Mutating an antibody Fv against a DUF3887 domain protein

The antibody covers a largely helical, polar surface of a DUF3887 domain-containing protein from Verrucomicrobiota, centered on a short turn between two helices. The structures here are computed models, so every effect on binding is a prediction rather than a measurement.

Target: MKTPFALLLLGSLLAFTPATTFAQTKQPVPELINQGLNAYAQSGLNTALQIWLQNSLLDRGTLLRGELAALKQADATYGLFESGEVMHVAIITPRVTRVYLVLYYERAPLWAWFDLYKTRSGHQVISDVFFSPKVQVILPADVSGL

Starting Fv: VH: EVQLVESGGGLVQPGGSLRLSCAASGFIFSYSFLSWVRQAPGKGLEWVSVISLDGSTDYADSVKGRFTISRHNSKNTLYLQMNSLRAEDTAVYYCARTHNDSLVWGQGTTVTVSS VL: DIVMTQSPSFLSASVGDRVTITCRASQGIDDDLAWYQQKPGKAPKLLIYAASRLESGVPSRFSGSGSGTEFTLTISSLQPEDFATYYCQQSYGLPPYTFGQGTKLEIK

Structure prediction before any mutation:
């Protein structure tokens, strides 16, 4: 006899929460993230991108036009960049870490996640990025507390 | 107030060595990209070298293997070690910081390579 | 290397004139372009960053425009202190960050 699927679905939904999938851990902020944030504040966006994209397949040319569009828009229209804050560091796999951050500008925030990949040599590189003016696009509801 | 003050220029013979210094103040030096740019007498500006906040460096082809950029963050000082100097290295050398992805310049120091 | 080509190399003008200096990049550089002013015996001074943004303390008669490969510096009403050499520089991607050859603006 099949168990009522509604009860299994409720159990599966409770067992599958984004916070459970994204193990909340007290991880140090990767140095690469902070170096780019500090470079942004002192030297500018392109300087920060040089830091963040070093040794990355996300080279500035091919991927910059699409994936960084919201970042370029914010830099142009949100006033001066002030600082960034890491909100959460999630271990996705033993070799992939997702870092959630907010960029504070004079007039508005910009929300982001960065994926860091640990290569066989032990270096972390940024393998993917995403930026949005909408917090709900970036953070899972249970991580954002919304 | 941002200040960049270069020193260590002078007259040197071909094949000689010279070390330039740039004393910096008025910004967070350890978070900044720093550059050397030169200008030969009566000529335009030529980018020479850059050092990032993590110590990564890059050089113009004309100086690769002869010049070394370095920084000392606790002293707020940028350096350029120039070896195997040639007559074509004669120039005013400017220290610069990157701000808004552009350069803010020091006053320059003169290097003359002559017999 | 990205080659930056300025035109004209020399420009003769009178006080009160509107002058335009152009800079061409050998490939697209988005808006990653700066304009500098240099007077004889002095260090270069930043005028315009990100192709069109006026640096703090620079008079509003200076303006920049363009993106991609074509860029323009305009002085709307030339003043005596504006006679100088002007350089563009690209900061696109990785080094080298090359300069234009310069435009010397002289008094007529």

Numbering is sequential along each chain. Antibody residues carry HC (heavy chain) or LC (light chain), and unprefixed residues belong to the target.

At the start, HC Asp101 in CDR-H3 lies against the turn at Gly44 and hydrogen-bonds to the backbone of Leu45, Asn46 and Thr47. CDR-H1 covers Asn38, Gln42, Thr47 and Ile51, while aspartates in CDR-L1 pair with Arg60 and Lys72. Each mutant is built from and compared with the reference, the best design so far.

1. HC Tyr31→Asn/HC Asp101→Gln is predicted to destabilize the complex greatly. The mutations remove a ring that rests on Asn38 and Gln42 and a carboxylate suited to the backbone amides at the start of a helix. The mutant cannot be placed reliably, so its new contacts are unknown.

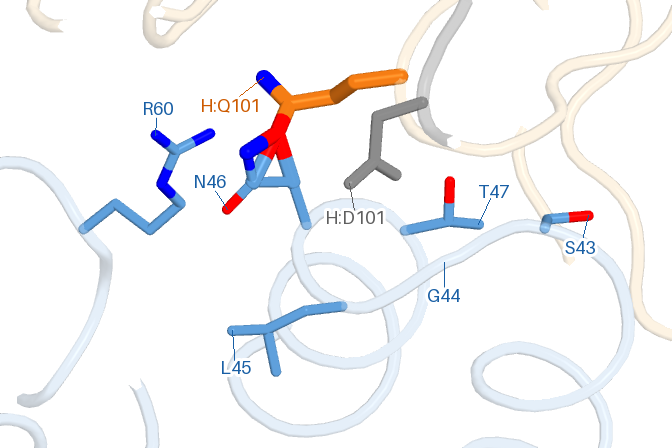
HC Asp101→Gln beside target Ser43 through Thr47, with the old side chain gray, the new one orange and target residues blue. Each close-up shows one of several predicted models, with close polar atoms joined by dashes; the text counts only contacts that most of the models share.

2. HC Asp54→His/HC Asn100→Ile is expected to hurt badly. HC Asp54 only grazes Gln35 and Gln54, whereas HC Asn100 bonds to Ser43, backbone to backbone. A branched isoleucine might distort that loop, but no dependable model of the mutant complex is available to show it.

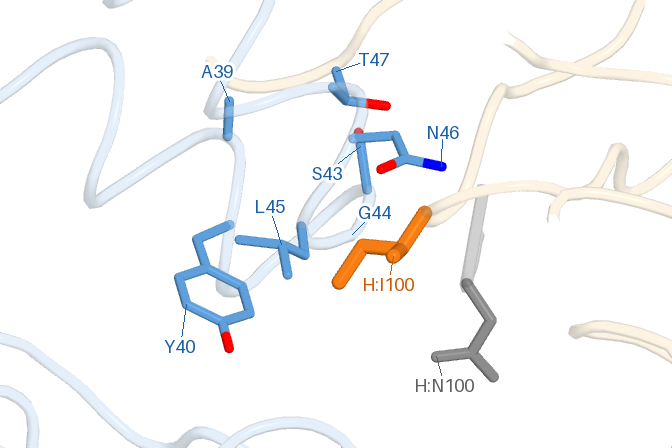
HC Asn100→Ile, overlaid on the reference pose, near target Ala39, Tyr40 and Ser43.

3. For HC Phe33→Leu/LC Ser91→Tyr, the predicted effect is strongly negative. Leucine offers less surface than the ring lying on Thr47 and Ile51, and tyrosine adds bulk near Asn46. Either could spoil the fit, and the mutant's binding geometry is uncertain.

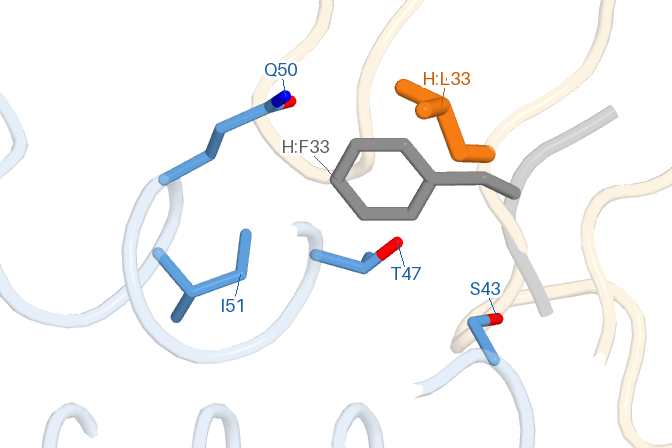
HC Phe33→Leu with target Ser43, Thr47, Gln50 and Ile51.

4. HC Asp58→Ser/HC Thr98→Tyr is predicted to strengthen binding greatly and becomes the reference. HC position 58 makes no lasting target contact, and HC Tyr98 holds Ser43 as threonine did, so direct contacts do not explain the gain. Elsewhere, HC Arg97 gains a bond to Gln42, the LC Gly93 backbone reaches Asn46, and LC Asp32 trades Asn46 for a salt bridge to Lys72. HC Asp101 loses its bond to the Thr47 side chain. The loops may be settling differently.

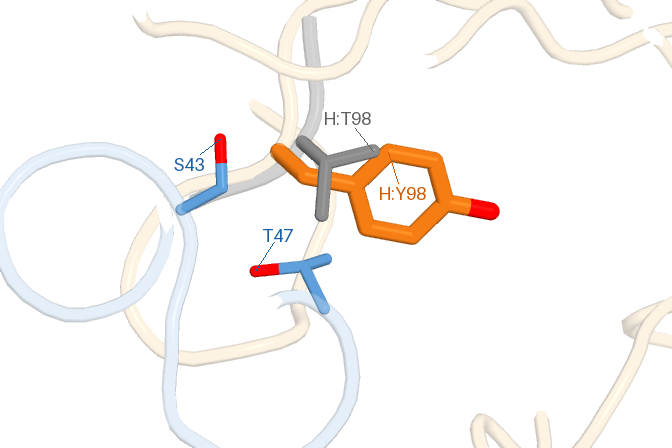
HC Thr98→Tyr with target Ser43 and Thr47.

5. HC Phe33→Met/LC Asp30→Trp is predicted to weaken binding sharply. In the reference, the phenylalanine spans Ser43, Thr47, Gln50 and Ile51, and the aspartate pairs with Lys72. Flexible methionine may replace a flat ring poorly, and tryptophan cannot form a salt bridge, but the mutant's placement is too uncertain to confirm either explanation.

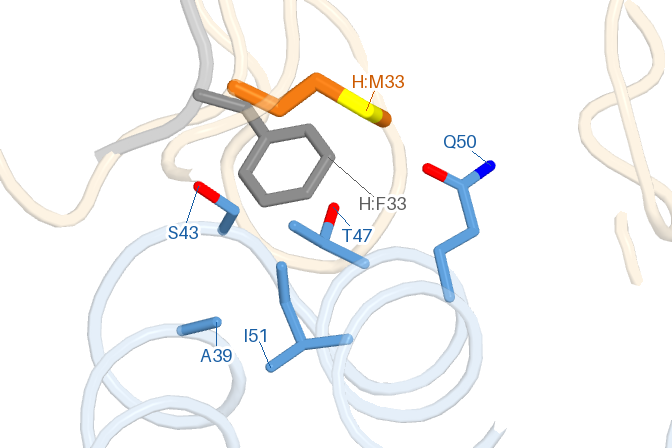
HC Phe33→Met among target Ser43, Thr47, Gln50 and Ile51.

6. LC Asp32→Ile/LC Tyr92→Arg is expected to hurt severely. Salt bridges to Arg60 and Lys72 give way to a glancing contact with Asn46, and LC Tyr97 loses its bond to Asn46. The new arginine reaches the Gly61 backbone, but removing an acid and adding a base probably suits this positive patch poorly.

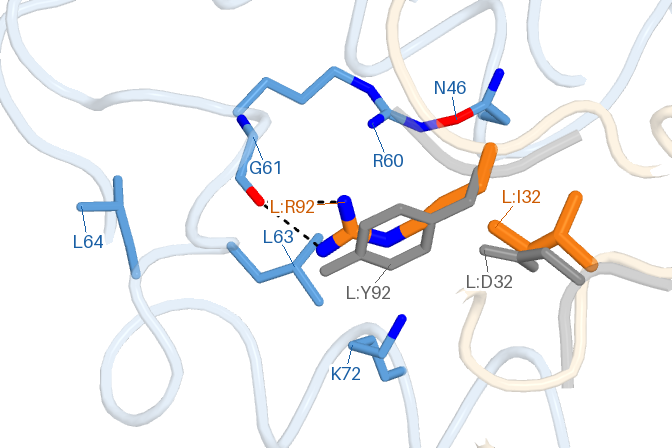
LC Asp32→Ile/LC Tyr92→Arg near target Asn46, Arg60, Gly61 and Lys72.

7. HC Asp54→Glu/HC Asp101→Glu has a large negative predicted effect. HC Glu54 loses the hydrogen bond to Gln54, and HC Glu101 stays at the turn but misses the Thr47 backbone. The bond from HC Ile28 to Gln42 and the bridge from LC Asp32 to Lys72 also disappear. Charge is unchanged, which suggests that side-chain length matters at one or both sites.

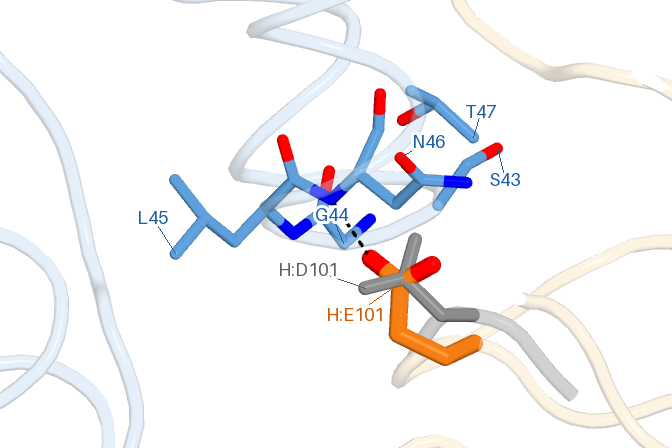
HC Asp101→Glu beside target Ser43 through Thr47.

8. HC Tyr98→Thr/LC Pro95→Asp is predicted to destabilize the complex. Threonine keeps the Ser43 contacts, but CDR-L3 loses hydrogen bonds to Asn46 and Gln50, even as bonds lost in mutant 4 return. The cause could be the smaller HC side chain or the removal of a proline that shapes the LC loop.

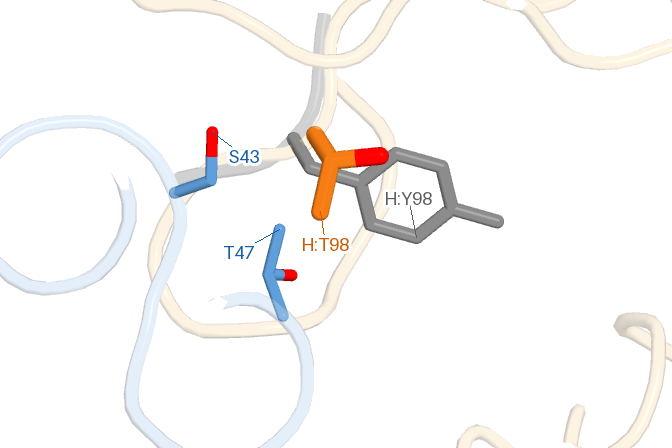
HC Tyr98→Thr with target Ser43 and Thr47.

9. HC Phe27→Met/HC Tyr31→Ser is predicted to weaken binding greatly. Serine still touches Gln42 but leaves Asn38, and methionine makes no persistent contact. HC Ile28 and HC Arg97 lose their hydrogen bonds to Gln42, suggesting that one or both rings organize the loops around this glutamine.

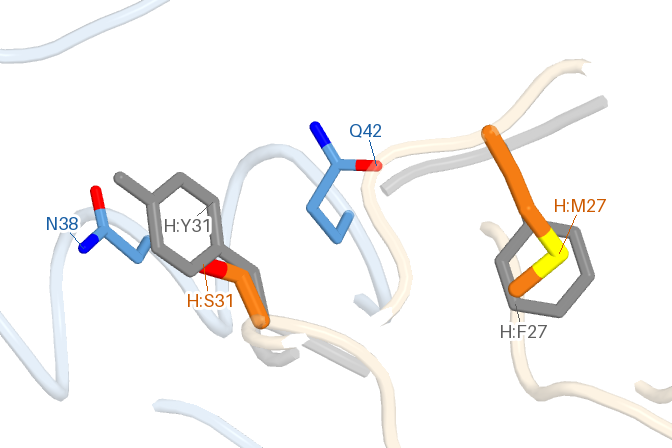
HC Phe27→Met/HC Tyr31→Ser with target Asn38 and Gln42.

10. HC Phe33→Leu/LC Ser91→Ala is expected to hurt substantially. Alanine preserves the backbone bond to Asn46, whereas leucine stays against Thr47 but no longer covers Gln50 or Ile51. CDR-H3 also loses bonds to Ser43 and Thr47, though it gains one to Gln42. The missing ring is the likelier cause, consistent with mutants 3 and 5, although none isolates it.

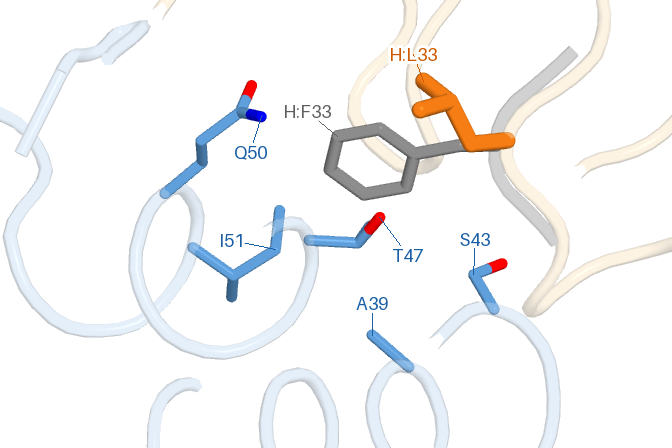
HC Phe33→Leu among target Ala39, Ser43, Thr47, Gln50 and Ile51.

11. HC Asp54→Asn/LC Leu94→Val is predicted to stabilize the complex, and both mutations enter the reference. Asparagine only skims Ile51 and Gln54, where aspartate made closer contact, and valine draws back from Gln50. LC Asp32 also loses its bridge to Lys72. These contacts do not account for the improvement.

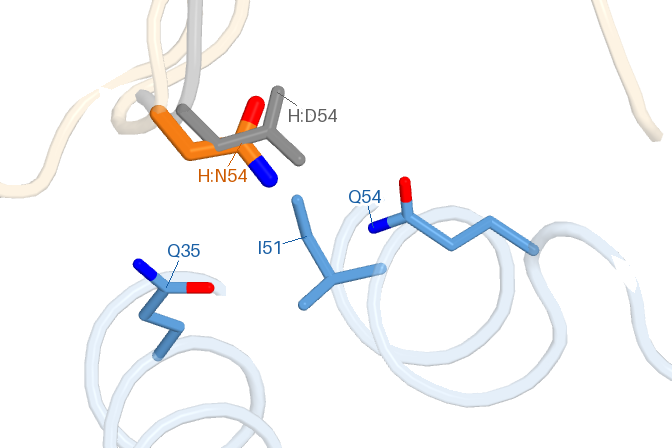
HC Asp54→Asn near target Gln35, Ile51 and Gln54.

12. LC Tyr92→Asn/LC Gly93→Ile leaves predicted binding about the same, and the reference stands. Isoleucine adds packing against Asn46, Leu49 and Gln50, while asparagine gives up the tyrosine's hydrogen bond to Arg65. The gain and loss may cancel.

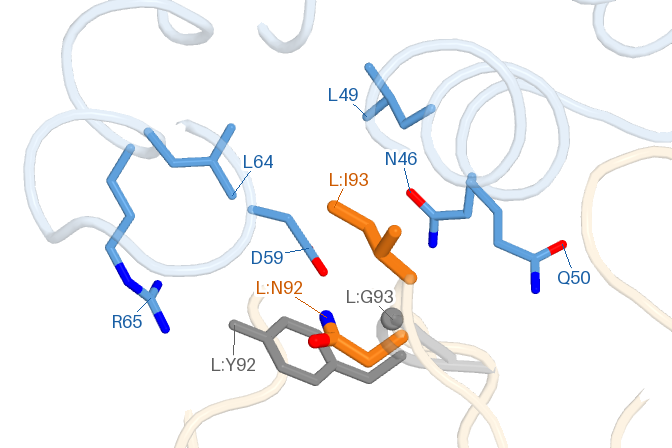
LC Tyr92→Asn/LC Gly93→Ile near target Asn46, Leu49, Gln50 and Arg65.

13. For HC Ser32→Gln/HC Tyr98→Leu, the predicted effect is negative. Leucine keeps the backbone bond to Ser43 but no longer nestles against it. HC Gln32 and HC His99 now bond to the Gln42 backbone, while HC Ile28 and HC Arg97 lose bonds to that residue. The exchange appears unfavorable, despite a bridge gained between LC Asp32 and Arg60.

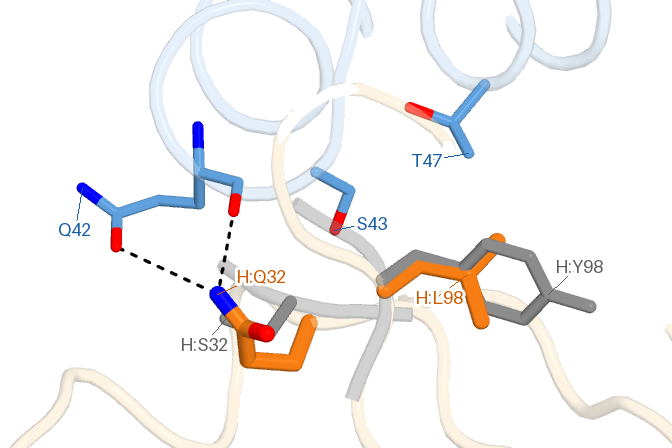
HC Ser32→Gln/HC Tyr98→Leu with target Gln42, Ser43 and Thr47.

14. HC His99→Lys/LC Tyr97→Met is expected to help and becomes the reference. Lysine, like histidine, only brushes Gln42 and Ser43, and methionine gives up a hydrogen bond to Gln50. Neighboring HC Tyr98 now also rests on Thr47, so the benefit may come indirectly from a better seating of CDR-H3.

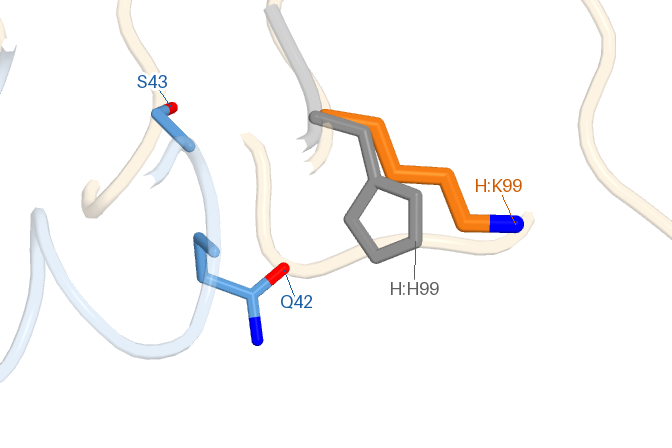
HC His99→Lys near target Gln42 and Ser43.

15. HC Tyr98→Ile/LC Gly93→Glu is predicted to be roughly neutral and is not retained. Isoleucine keeps Ser43 but leaves Thr47, and glutamate finds no steady partner. HC Asn54 gains a bond to Gln35 as HC Ile28 loses its bond to Gln42. An aromatic ring at HC position 98 thus seems dispensable in this setting.

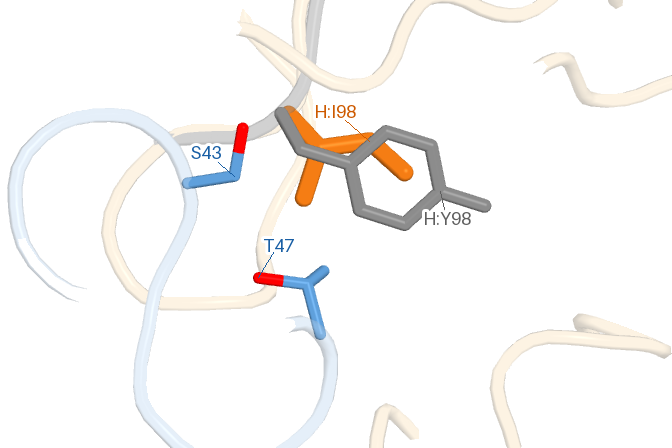
HC Tyr98→Ile with target Ser43 and Thr47.

16. LC Tyr92→Phe/LC Pro95→Thr has little predicted effect, so the reference is unchanged. Phenylalanine preserves the packing and backbone bond with Arg60, suggesting that the hydroxyl is unnecessary there. Threonine bonds to Gln50, which gains contact with LC Val94 but loses it with HC Phe33.

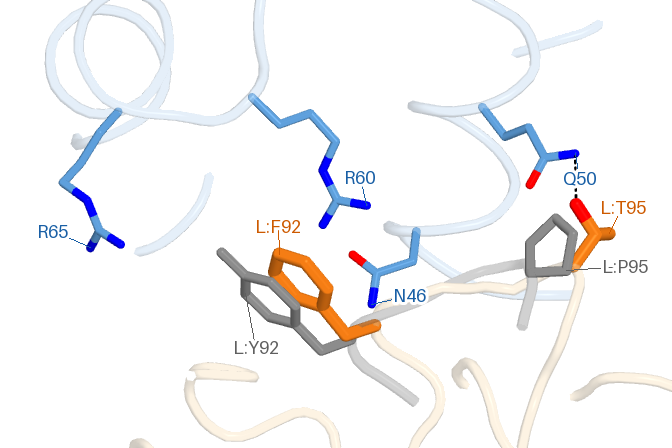
LC Tyr92→Phe/LC Pro95→Thr near target Asn46, Gln50, Arg60 and Arg65.

The best design is mutant 14, which is predicted to bind far more strongly than the starting Fv. It carries HC Asp54→Asn/HC Asp58→Ser/HC Thr98→Tyr/HC His99→Lys and LC Leu94→Val/LC Tyr97→Met.

Final Fv: VH: EVQLVESGGGLVQPGGSLRLSCAASGFIFSYSFLSWVRQAPGKGLEWVSVISLNGSTSYADSVKGRFTISRHNSKNTLYLQMNSLRAEDTAVYYCARYKNDSLVWGQGTTVTVSS VL: DIVMTQSPSFLSASVGDRVTITCRASQGIDDDLAWYQQKPGKAPKLLIYAASRLESGVPSRFSGSGSGTEFTLTISSLQPEDFATYYCQQSYGVPPMTFGQGTKLEIK

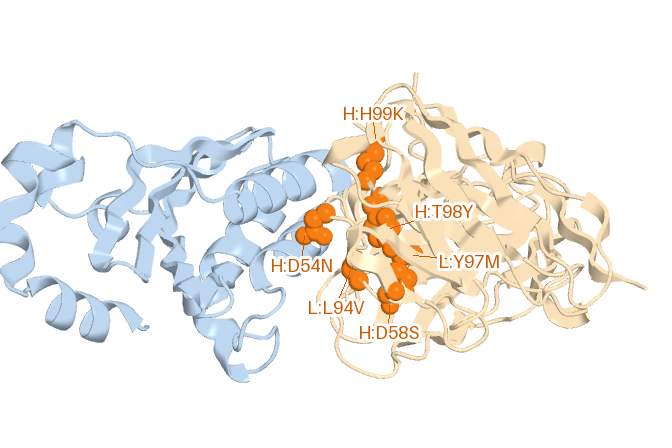
The final complex, with the target pale blue, the antibody pale orange and side chains that differ from the start as orange spheres.

Against this target, the predictions favor a short carboxylate at HC 101 to meet the backbone from Leu45 to Thr47, a broad aromatic at HC 33 over Thr47 and Ile51, and an aromatic at HC 31 beside Asn38 and Gln42. They also favor hydrogen bonds to Gln42, notably from HC Arg97, and a side chain at HC 98, such as tyrosine or isoleucine, that lies against Ser43. Facing the basic patch of Arg60 and Lys72, they favor acids at LC 30 and 32, while LC 92 and 93 accept several substitutions.

Because the mutations come in pairs, these preferences are inferences. The predicted gains arise around the main contacts while leaving them in place. The changes to avoid are shrinking the CDR-H1 aromatics, lengthening or neutralizing HC Asp101, and replacing the CDR-L1 acids with hydrophobic residues.